# Designing a nanobody against a putative URI-domain endonuclease

The surface covered by this nanobody ran from the target's N-terminus, across neighbouring strands and helices, to a tryptophan in its C-terminal loop. The target was a putative endonuclease containing a URI domain, from the Bacteroidota/Chlorobiota group. All structures and outcomes here are a structural model's predictions, plausible but never measured.

Target sequence: MKVPHTYITTNTYNKVIYTGVTSDIVKRVKQHKEKYYKGFSSRYNCDKLVFYREFPTMLEAIAFEKKLKAGNRKNKEKLINEMNPEWKDLSEGWYE

Starting nanobody: EVQLVESGGGLVQAGGSLRLSCVASGITGKMKLLAWYRQPPGNERDWVATINGDITTYADSVKGRFTVSRDNAKNTLYLQMNSLEPEDTATYYCWDLLRQIWGQGTLVTVSS

Structure prediction before any mutation:
Amino acid sequence: MKVPHTYITTNTYNKVIYTGVTSDIVKRVKQHKEKYYKGFSSRYNCDKLVFYREFPTMLEAIAFEKKLKAGNRKNKEKLINEMNPEWKDLSEGWYE
Amino acid sequence: EVQLVESGGGLVQAGGSLRLSCVASGITGKMKLLAWYRQPPGNERDWVATINGDITTYADSVKGRFTVSRDNAKNTLYLQMNSLEPEDTATYYCWDLLRQIWGQGTLVTVSS
């Protein structure tokens, strides 16, 4: 089953924010992390999942992604802080 | 082999409550990311709620009425359904998003 998500990842330092959309968040976040484990540029690799939102359709998820990309960092921080105020990796324990 | 088995469905009057259970067997790791879906008669499966560790999320149509929870000691996922409406009539499924395993479903019928 595929579930559309809009999501936000960040680096270890919470400085570089990436916004994305996917129909398979488990697979997408694994892809972000595998790039890290393979030694790609470490400073800009955003593999810590800090926010996600489910949607009934990809159209709605894409619309929300575009809204976030058009907005500023503070708008994304507000969403993250509401769901995940400690900015923990929400995918912790997914790939053991 | 990991299996998910739902139970607790039945016939209930509008305004009533039910609690669904999803028992996992054969687990060799943590059950971290789990969800409830429902399939109304003649329609596709719709997402209802997700639990990811301590974080729960809900579809707008059930928010405030449904609560997802988990008992890790029993490897059981729960869905408490309150203030049920006829539109909640569906077969309810649990889904392990990490292992991509569905349960067999449990039917909930809400009569007016």

Numbering is sequential along each chain, not an antibody scheme. Every change was made in the binder, and each mutant was compared with the parent, the best design up to that point.

At the start, binder Lys32, Leu33, Asn52 and Leu98 surrounded target Trp94. The binder's Trp47, Thr50 and Thr57 met target Glu54, while its framework and CDR3 lay against target Met1.

## 1. N52T and L98I

Binder Asn52, in CDR2, hydrogen-bonded to the target's Tyr52, Trp94 and Leu90 backbone. Leu98, in CDR3, lay against target Val26 and Trp94.

The mutant ranked far lower. Thr52 kept the bonds to target Leu90 and Trp94 but only packed against Tyr52, and Ile98 let go of Val26. Binder Lys32 also lost its bond to the backbone of target Glu92. Threonine may be too short to replace the amide fully.

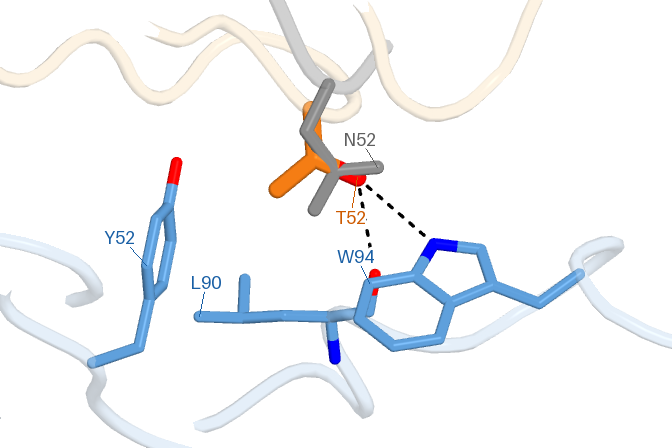
N52T beside target Tyr52, Leu90 and Trp94, with the old side chain gray, the new one orange and target residues blue. Only one of the repeated predictions is pictured each time, with dashes for its possible hydrogen bonds; a bond that most other predictions lack is treated as absent in the text.

## 2. N52M and T57N

Methionine replaced binder Asn52 and its polar network, while asparagine replaced Thr57, a CDR2 residue bonded to target Glu54.

This pair came out behind in the prediction. Met52 rested against target Tyr52, Leu90 and Trp94 without hydrogen bonds, and Asn57 traded Glu54 for packing on Tyr52. Nonpolar contact apparently did not repay the lost bonds.

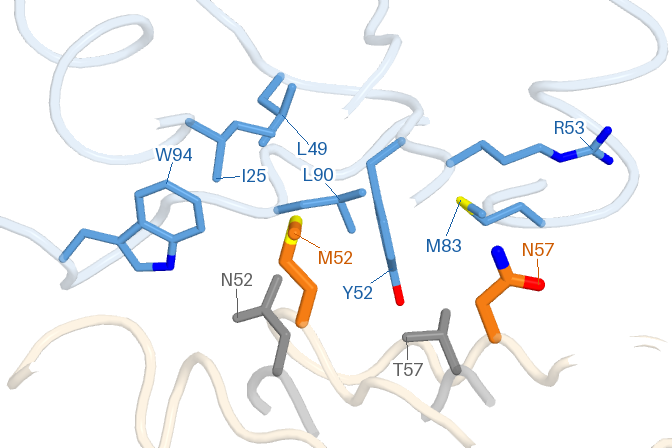
N52M and T57N near target Tyr52, Met83, Leu90 and Trp94.

## 3. N52I and L98Y

Binder Asn52 and Leu98, both in contact with target Trp94, became a branched hydrocarbon and a larger aromatic residue.

A much weaker binder was expected, and the model could not place it reliably. Isoleucine has no side-chain hydrogen-bonding group and tyrosine could have crowded the site, but neither explanation could be checked.

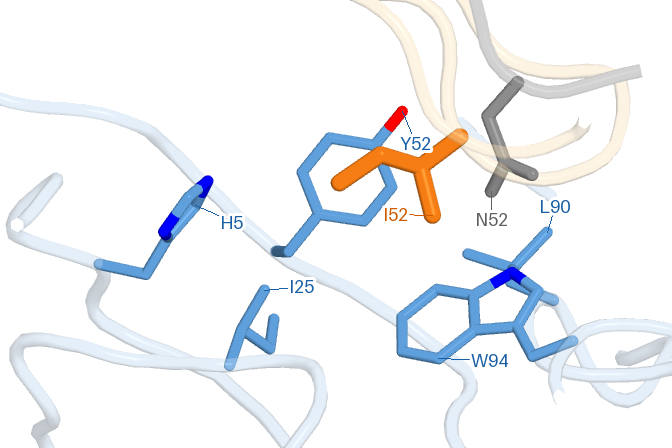
N52I with target Ile25, Tyr52, Leu90 and Trp94.

## 4. I55V and L97Y

Binder Ile55, in CDR2, packed against target Met83 and Leu90. Leu97, in CDR3, only grazed target Val26.

The mutant ranked higher and became the parent. Tyr97 hydrogen-bonded to target Glu54, as did the binder's framework Tyr37, while Thr57 gave up that bond. The smaller Val55 made only light contact. A tyrosine hydroxyl suits a carboxylate, so Tyr97 was the likelier contributor, though it was not tested alone.

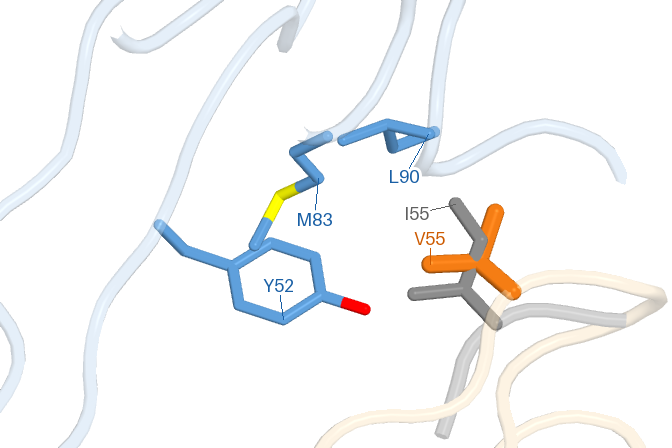
I55V next to target Tyr52, Met83 and Leu90.

## 5. L33I and V55E

Binder Leu33, in CDR1, leaned on target Trp94, and Val55 brushed target Tyr52, Met83 and Leu90.

The prediction put this mutant far behind, with no dependable docking arrangement. Glutamate would have brought a charge to a largely nonpolar patch, and isoleucine's branching near the backbone may have fitted poorly at position 33.

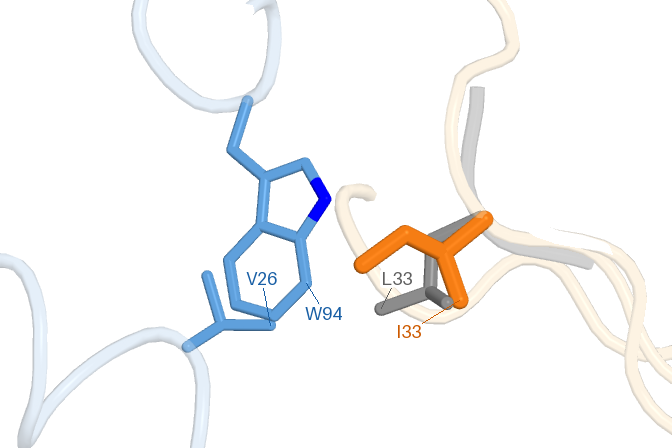
L33I with target Val26 and Trp94, the mutant overlaid on the parent's pose.

## 6. Y97F and L98I

These changes removed the hydroxyl through which binder Tyr97 bonded to target Glu54 and reshaped Leu98, which touched target Val26 and Trp94.

The ranking was essentially unchanged, so the parent stayed. Phe97 packed against target Val3 and His5, and Ile98 kept only Trp94. Binder Thr50 replaced Tyr37 in bonding to target Glu54, and binder Gln100 reached target Asp24. The Tyr97 hydroxyl therefore looked dispensable, perhaps because other contacts compensated.

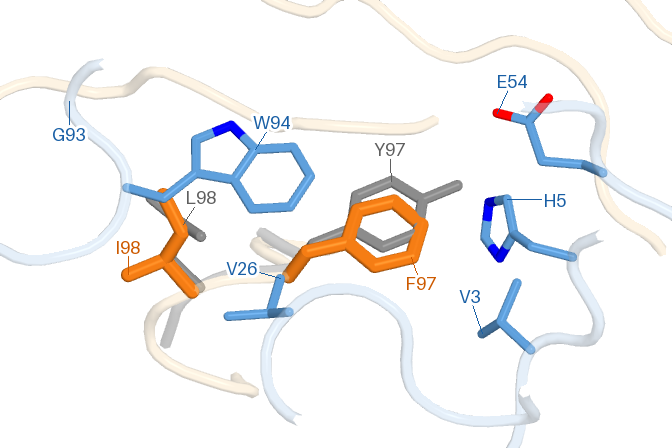
Y97F and L98I among target Val3, His5, Val26, Glu54 and Trp94.

## 7. N52A and Y97Q

Binder Asn52, bonded to target Tyr52, Leu90 and Trp94, was cut back to alanine. Tyr97, a partner of target Glu54, became glutamine.

The mutant fell far below the parent in rank. Ala52 merely touched target Tyr52, and Gln97 lay against Val26 instead of bonding to Glu54. The link from binder Lys32 to target Glu92 also went, suggesting a looser hold on the C-terminal loop.

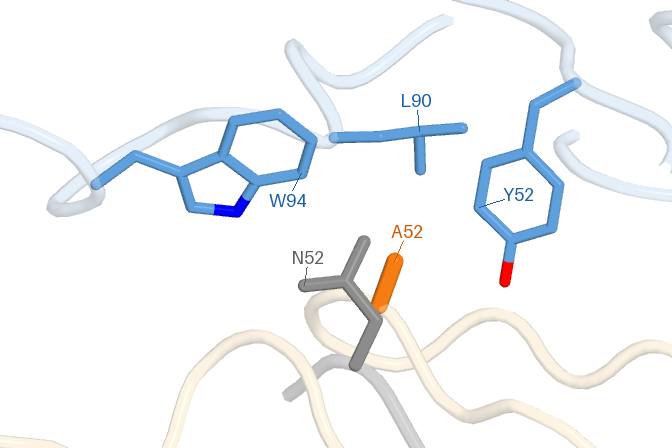
N52A facing target Tyr52, Leu90 and Trp94.

## 8. N52V and W95I

Valine took the place of the hydrogen-bonding binder Asn52, and isoleucine that of Trp95, a CDR3 residue resting on target Met1.

This design was expected to bind much more weakly. Ile95 still touched target Met1, whereas Val52 packed against Tyr52 and Leu90 without bonds and lost Trp94. Binder Lys32 again released target Glu92. The contacts pointed more to position 52 than to 95.

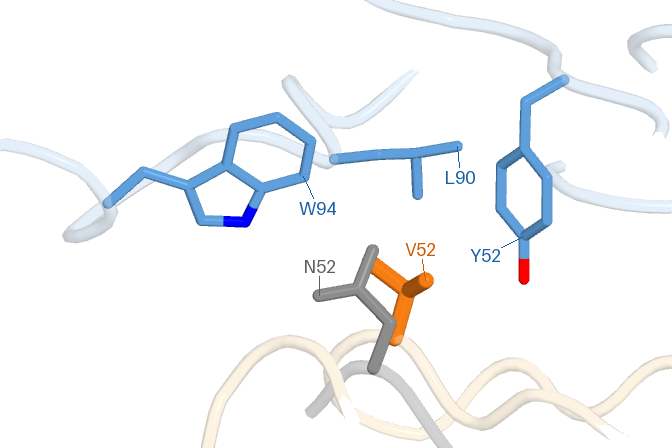
N52V alongside target Tyr52, Leu90 and Trp94.

## 9. K32Q and N52F

Both positions held the target's C-terminal loop. Binder Lys32, in CDR1, bonded to the Glu92 backbone and touched Trp94, while Asn52 bonded to Leu90 and Trp94 as well as the strand residue Tyr52.

The pair ranked much lower. Gln32 hardly reached the loop. Phe52 packed against target Ile25, Tyr52 and Trp94 and made a backbone hydrogen bond to Tyr52, which seemingly could not make up for the lost bonds to the loop.

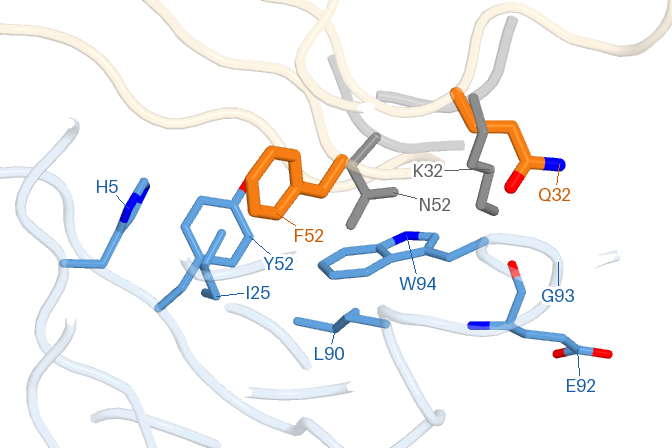
N52F and K32Q near target Ile25, Tyr52, Leu90, Glu92 and Trp94.

## 10. L98I and Q100Y

Binder Leu98 sat against target Val26 and Trp94. Further along CDR3, Gln100 made only slight contact with target Met1.

The mutant came out ahead in the prediction, and both changes were carried forward. Ile98 retained only target Trp94, but Tyr100 packed against Asp24 and hydrogen-bonded to it. Engaging this acidic residue plausibly helped, although the two changes were not separated.

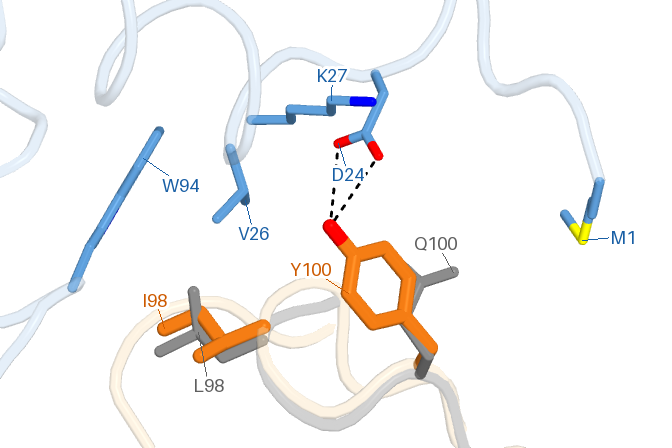
L98I and Q100Y with target Met1, Asp24, Val26 and Trp94.

## 11. L33Y and I98Q

Binder Leu33 and Ile98 each offered a nonpolar side chain to target Trp94, and both replacements carried polar groups.

The result ranked far lower, and its position on the target was uncertain. Burying a hydroxyl and an amide beside the tryptophan ring may have been costly, but no reliable contacts were available to show this.

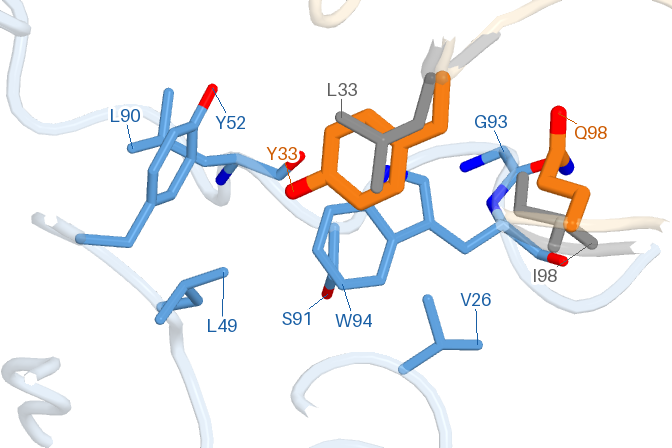
L33Y and I98Q near target Val26, Tyr52 and Trp94, superimposed on the parent's pose.

## 12. T50D and N52S

Binder Thr50, in CDR2, by now only skimmed target Glu54. Asn52 still bonded to target Tyr52, Leu90 and Trp94.

Predicted binding was much weaker, and the model found no convincing complex. Aspartate could have repelled target Glu54, and serine was probably too short to span the asparagine's partners.

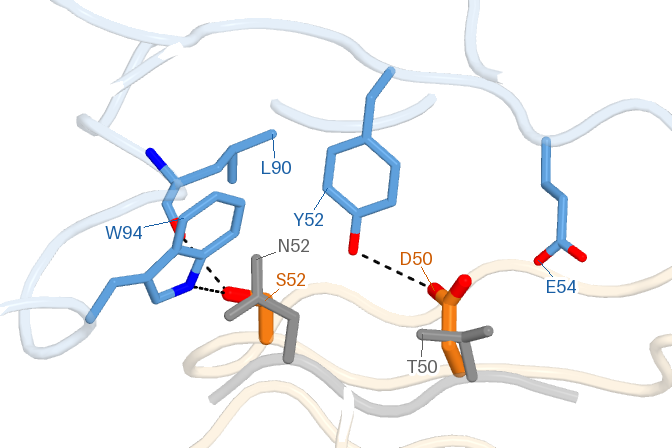
N52S and T50D with target Tyr52, Glu54, Leu90 and Trp94.

## 13. L33N and Y97K

Binder Leu33 packed against target Trp94. Tyr97 touched target Val3 in addition to bonding to Glu54.

This mutant finished far behind in the prediction, without a trustworthy placement. Lysine could in principle pair with target Glu54, but the two changes removed a ring and a nonpolar side chain whose packing may have mattered more.

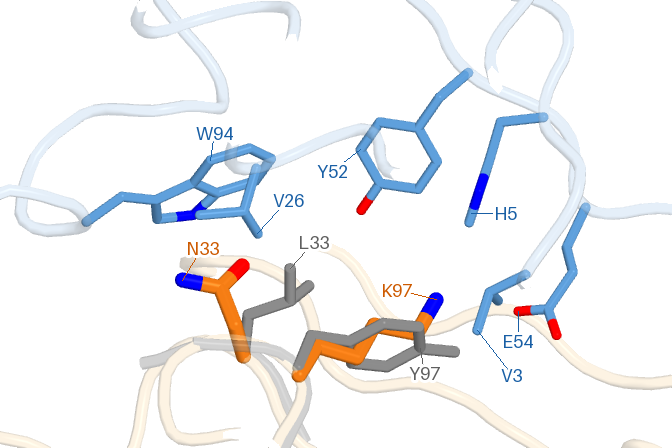
Y97K and L33N near target Val3, Glu54 and Trp94, shown in the parent's pose.

## 14. N52V and Y100N

Valine again replaced the polar binder Asn52, this time with asparagine in place of Tyr100, the partner of target Asp24.

The ranking dropped sharply. Val52 made only packing contacts, with target Tyr52 and Leu90, and binder Lys32 lost its bond to target Glu92. Asn100 bonded to the target's Met1 backbone instead of Asp24. Two separate polar attachments were disturbed, and either could have mattered.

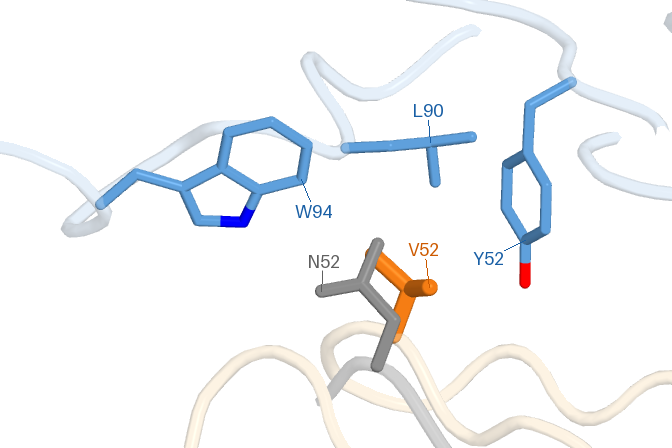
N52V set against target Tyr52, Leu90 and Trp94.

## 15. V55M and Y97W

Both side chains grew: binder Val55, at the edge of target Met83 and Leu90, and Tyr97, which contacted target Val3 and Glu54.

The mutant ranked well below the parent, by a large margin, and could not be docked with confidence. Extra bulk at either site was a possible cause, but there were no dependable contacts to support it.

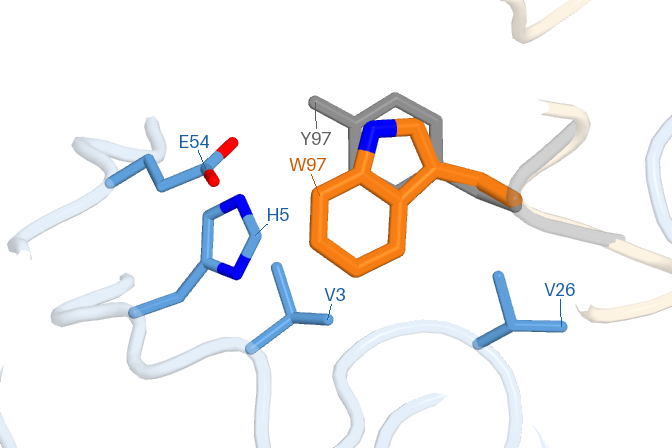
Y97W with target Val3, His5, Val26 and Glu54, laid over the parent's pose.

## 16. T57H and Y100V

Binder Thr57 lay just within reach of target Met83, while Tyr100 packed against and bonded to target Asp24.

A far weaker binder was predicted. His57 gained packing on target Tyr52 and Met83, but Val100 made no lasting contact. A short nonpolar side chain offers little to an aspartate, which may explain the drop.

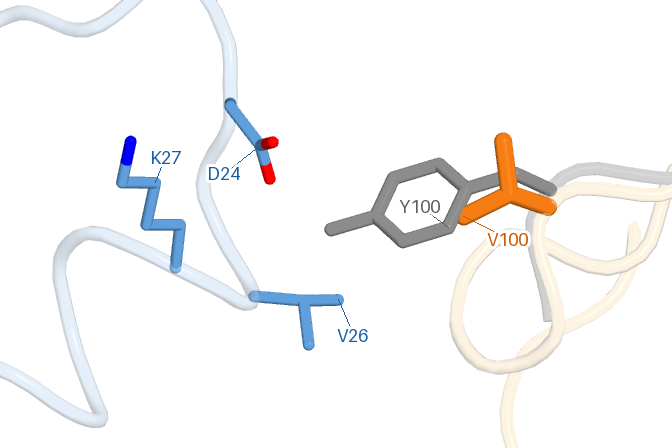
Y100V near target Asp24, Val26 and Lys27.

## 17. L33F and Y100K

Binder Leu33 packed only against target Trp94, and Tyr100 hydrogen-bonded to target Asp24.

The mutant was expected to be a stronger binder and became the parent. Phe33 spread across target Ile25, Val26, Tyr52 and Trp94, apparently filling a hydrophobic pocket that leucine had only partly occupied. Lys100 formed a salt bridge with target Asp24. Both changes suited their surroundings, and their shares of the gain were unknown.

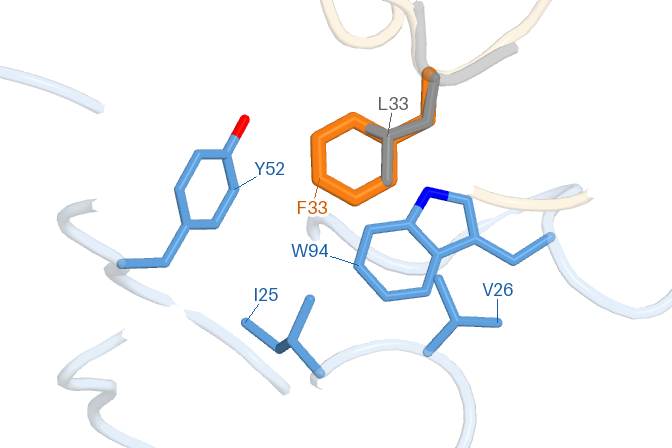
L33F among target Ile25, Val26, Tyr52 and Trp94.

## 18. F33L and N52G

Binder Phe33, in the pocket beside target Trp94, reverted to leucine. Asn52 lost the side chain that bonded to target Tyr52, Leu90 and Trp94.

The pair ranked lower. Leu33 reached only target Trp94, Gly52 scarcely met Tyr52, and the bond from binder Lys32 to target Glu92 disappeared. Reduced packing and lost hydrogen bonds could both have contributed.

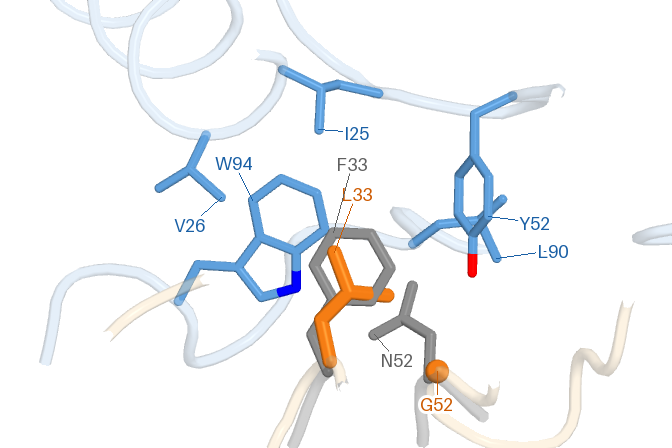
F33L and N52G with target Ile25, Val26, Tyr52, Leu90 and Trp94.

## 19. F33Y and Y97W

Binder Phe33, against target Ile25, Val26, Tyr52 and Trp94, gained a hydroxyl. Tyr97, against target Val3 and Glu54, gained a larger ring system.

The prediction left this mutant far behind. Tyr33 bonded to target His5 but no longer packed on Tyr52, while Trp97 lay against Val3 and His5 without bonding to Glu54. Phe97 had lost that bond harmlessly, so bulk or the added hydroxyl seemed likelier causes. The contacts alone did not explain so large a drop.

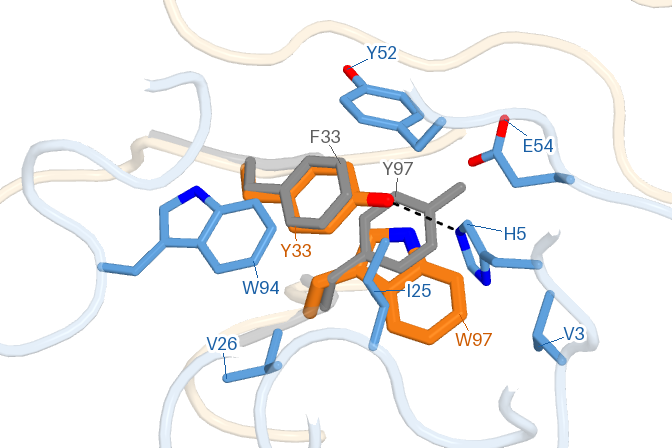
F33Y and Y97W amid target Val3, His5, Tyr52, Glu54 and Trp94.

## The final design

The best design was mutant 17, carrying L33F, I55V, L97Y, L98I and Q100K. It ranked far higher than the starting nanobody, and its interface was modelled with confidence.

Final nanobody: EVQLVESGGGLVQAGGSLRLSCVASGITGKMKFLAWYRQPPGNERDWVATINGDVTTYADSVKGRFTVSRDNAKNTLYLQMNSLEPEDTATYYCWDYIRKIWGQGTLVTVSS

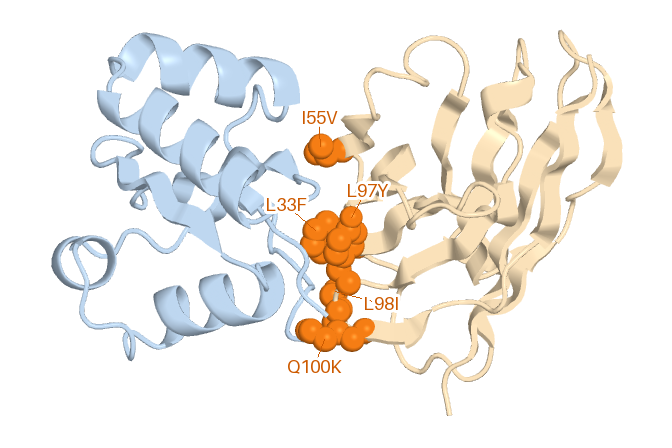
The final complex, with the target pale blue, the binder pale orange and side chains that differ from the start as orange spheres.

## What this target wants from a binder

The predictions favored a close fit around target Trp94. Binder Asn52 supplied hydrogen bonds to target Tyr52, Leu90 and Trp94, and every mutant replacing it ranked lower, though each carried a second change. Many also lost the bond from binder Lys32 to the target's Glu92 backbone. Beside this polar network, the favored side chains were nonpolar: phenylalanine at binder position 33, reaching target Ile25 and Val26, and isoleucine or leucine at 98.

Near the target's acidic residues, the predictions favored tyrosine at binder position 97, by Glu54, with phenylalanine apparently tolerated. At 100 they favored a long side chain able to bond to target Asp24, such as lysine or tyrosine. A small nonpolar residue at 55 sufficed against target Met83, and the binder's framework Tyr37, Trp47 and Trp102 completed the interface at target Glu54 and Met1.

Besides replacing Asn52, the predictions argued against polar groups at binder positions 33 and 98, acids at 50 or 55, tryptophan, lysine or glutamine at 97, and short side chains at 100. Because all changes were tested in pairs, these preferences remained inferences.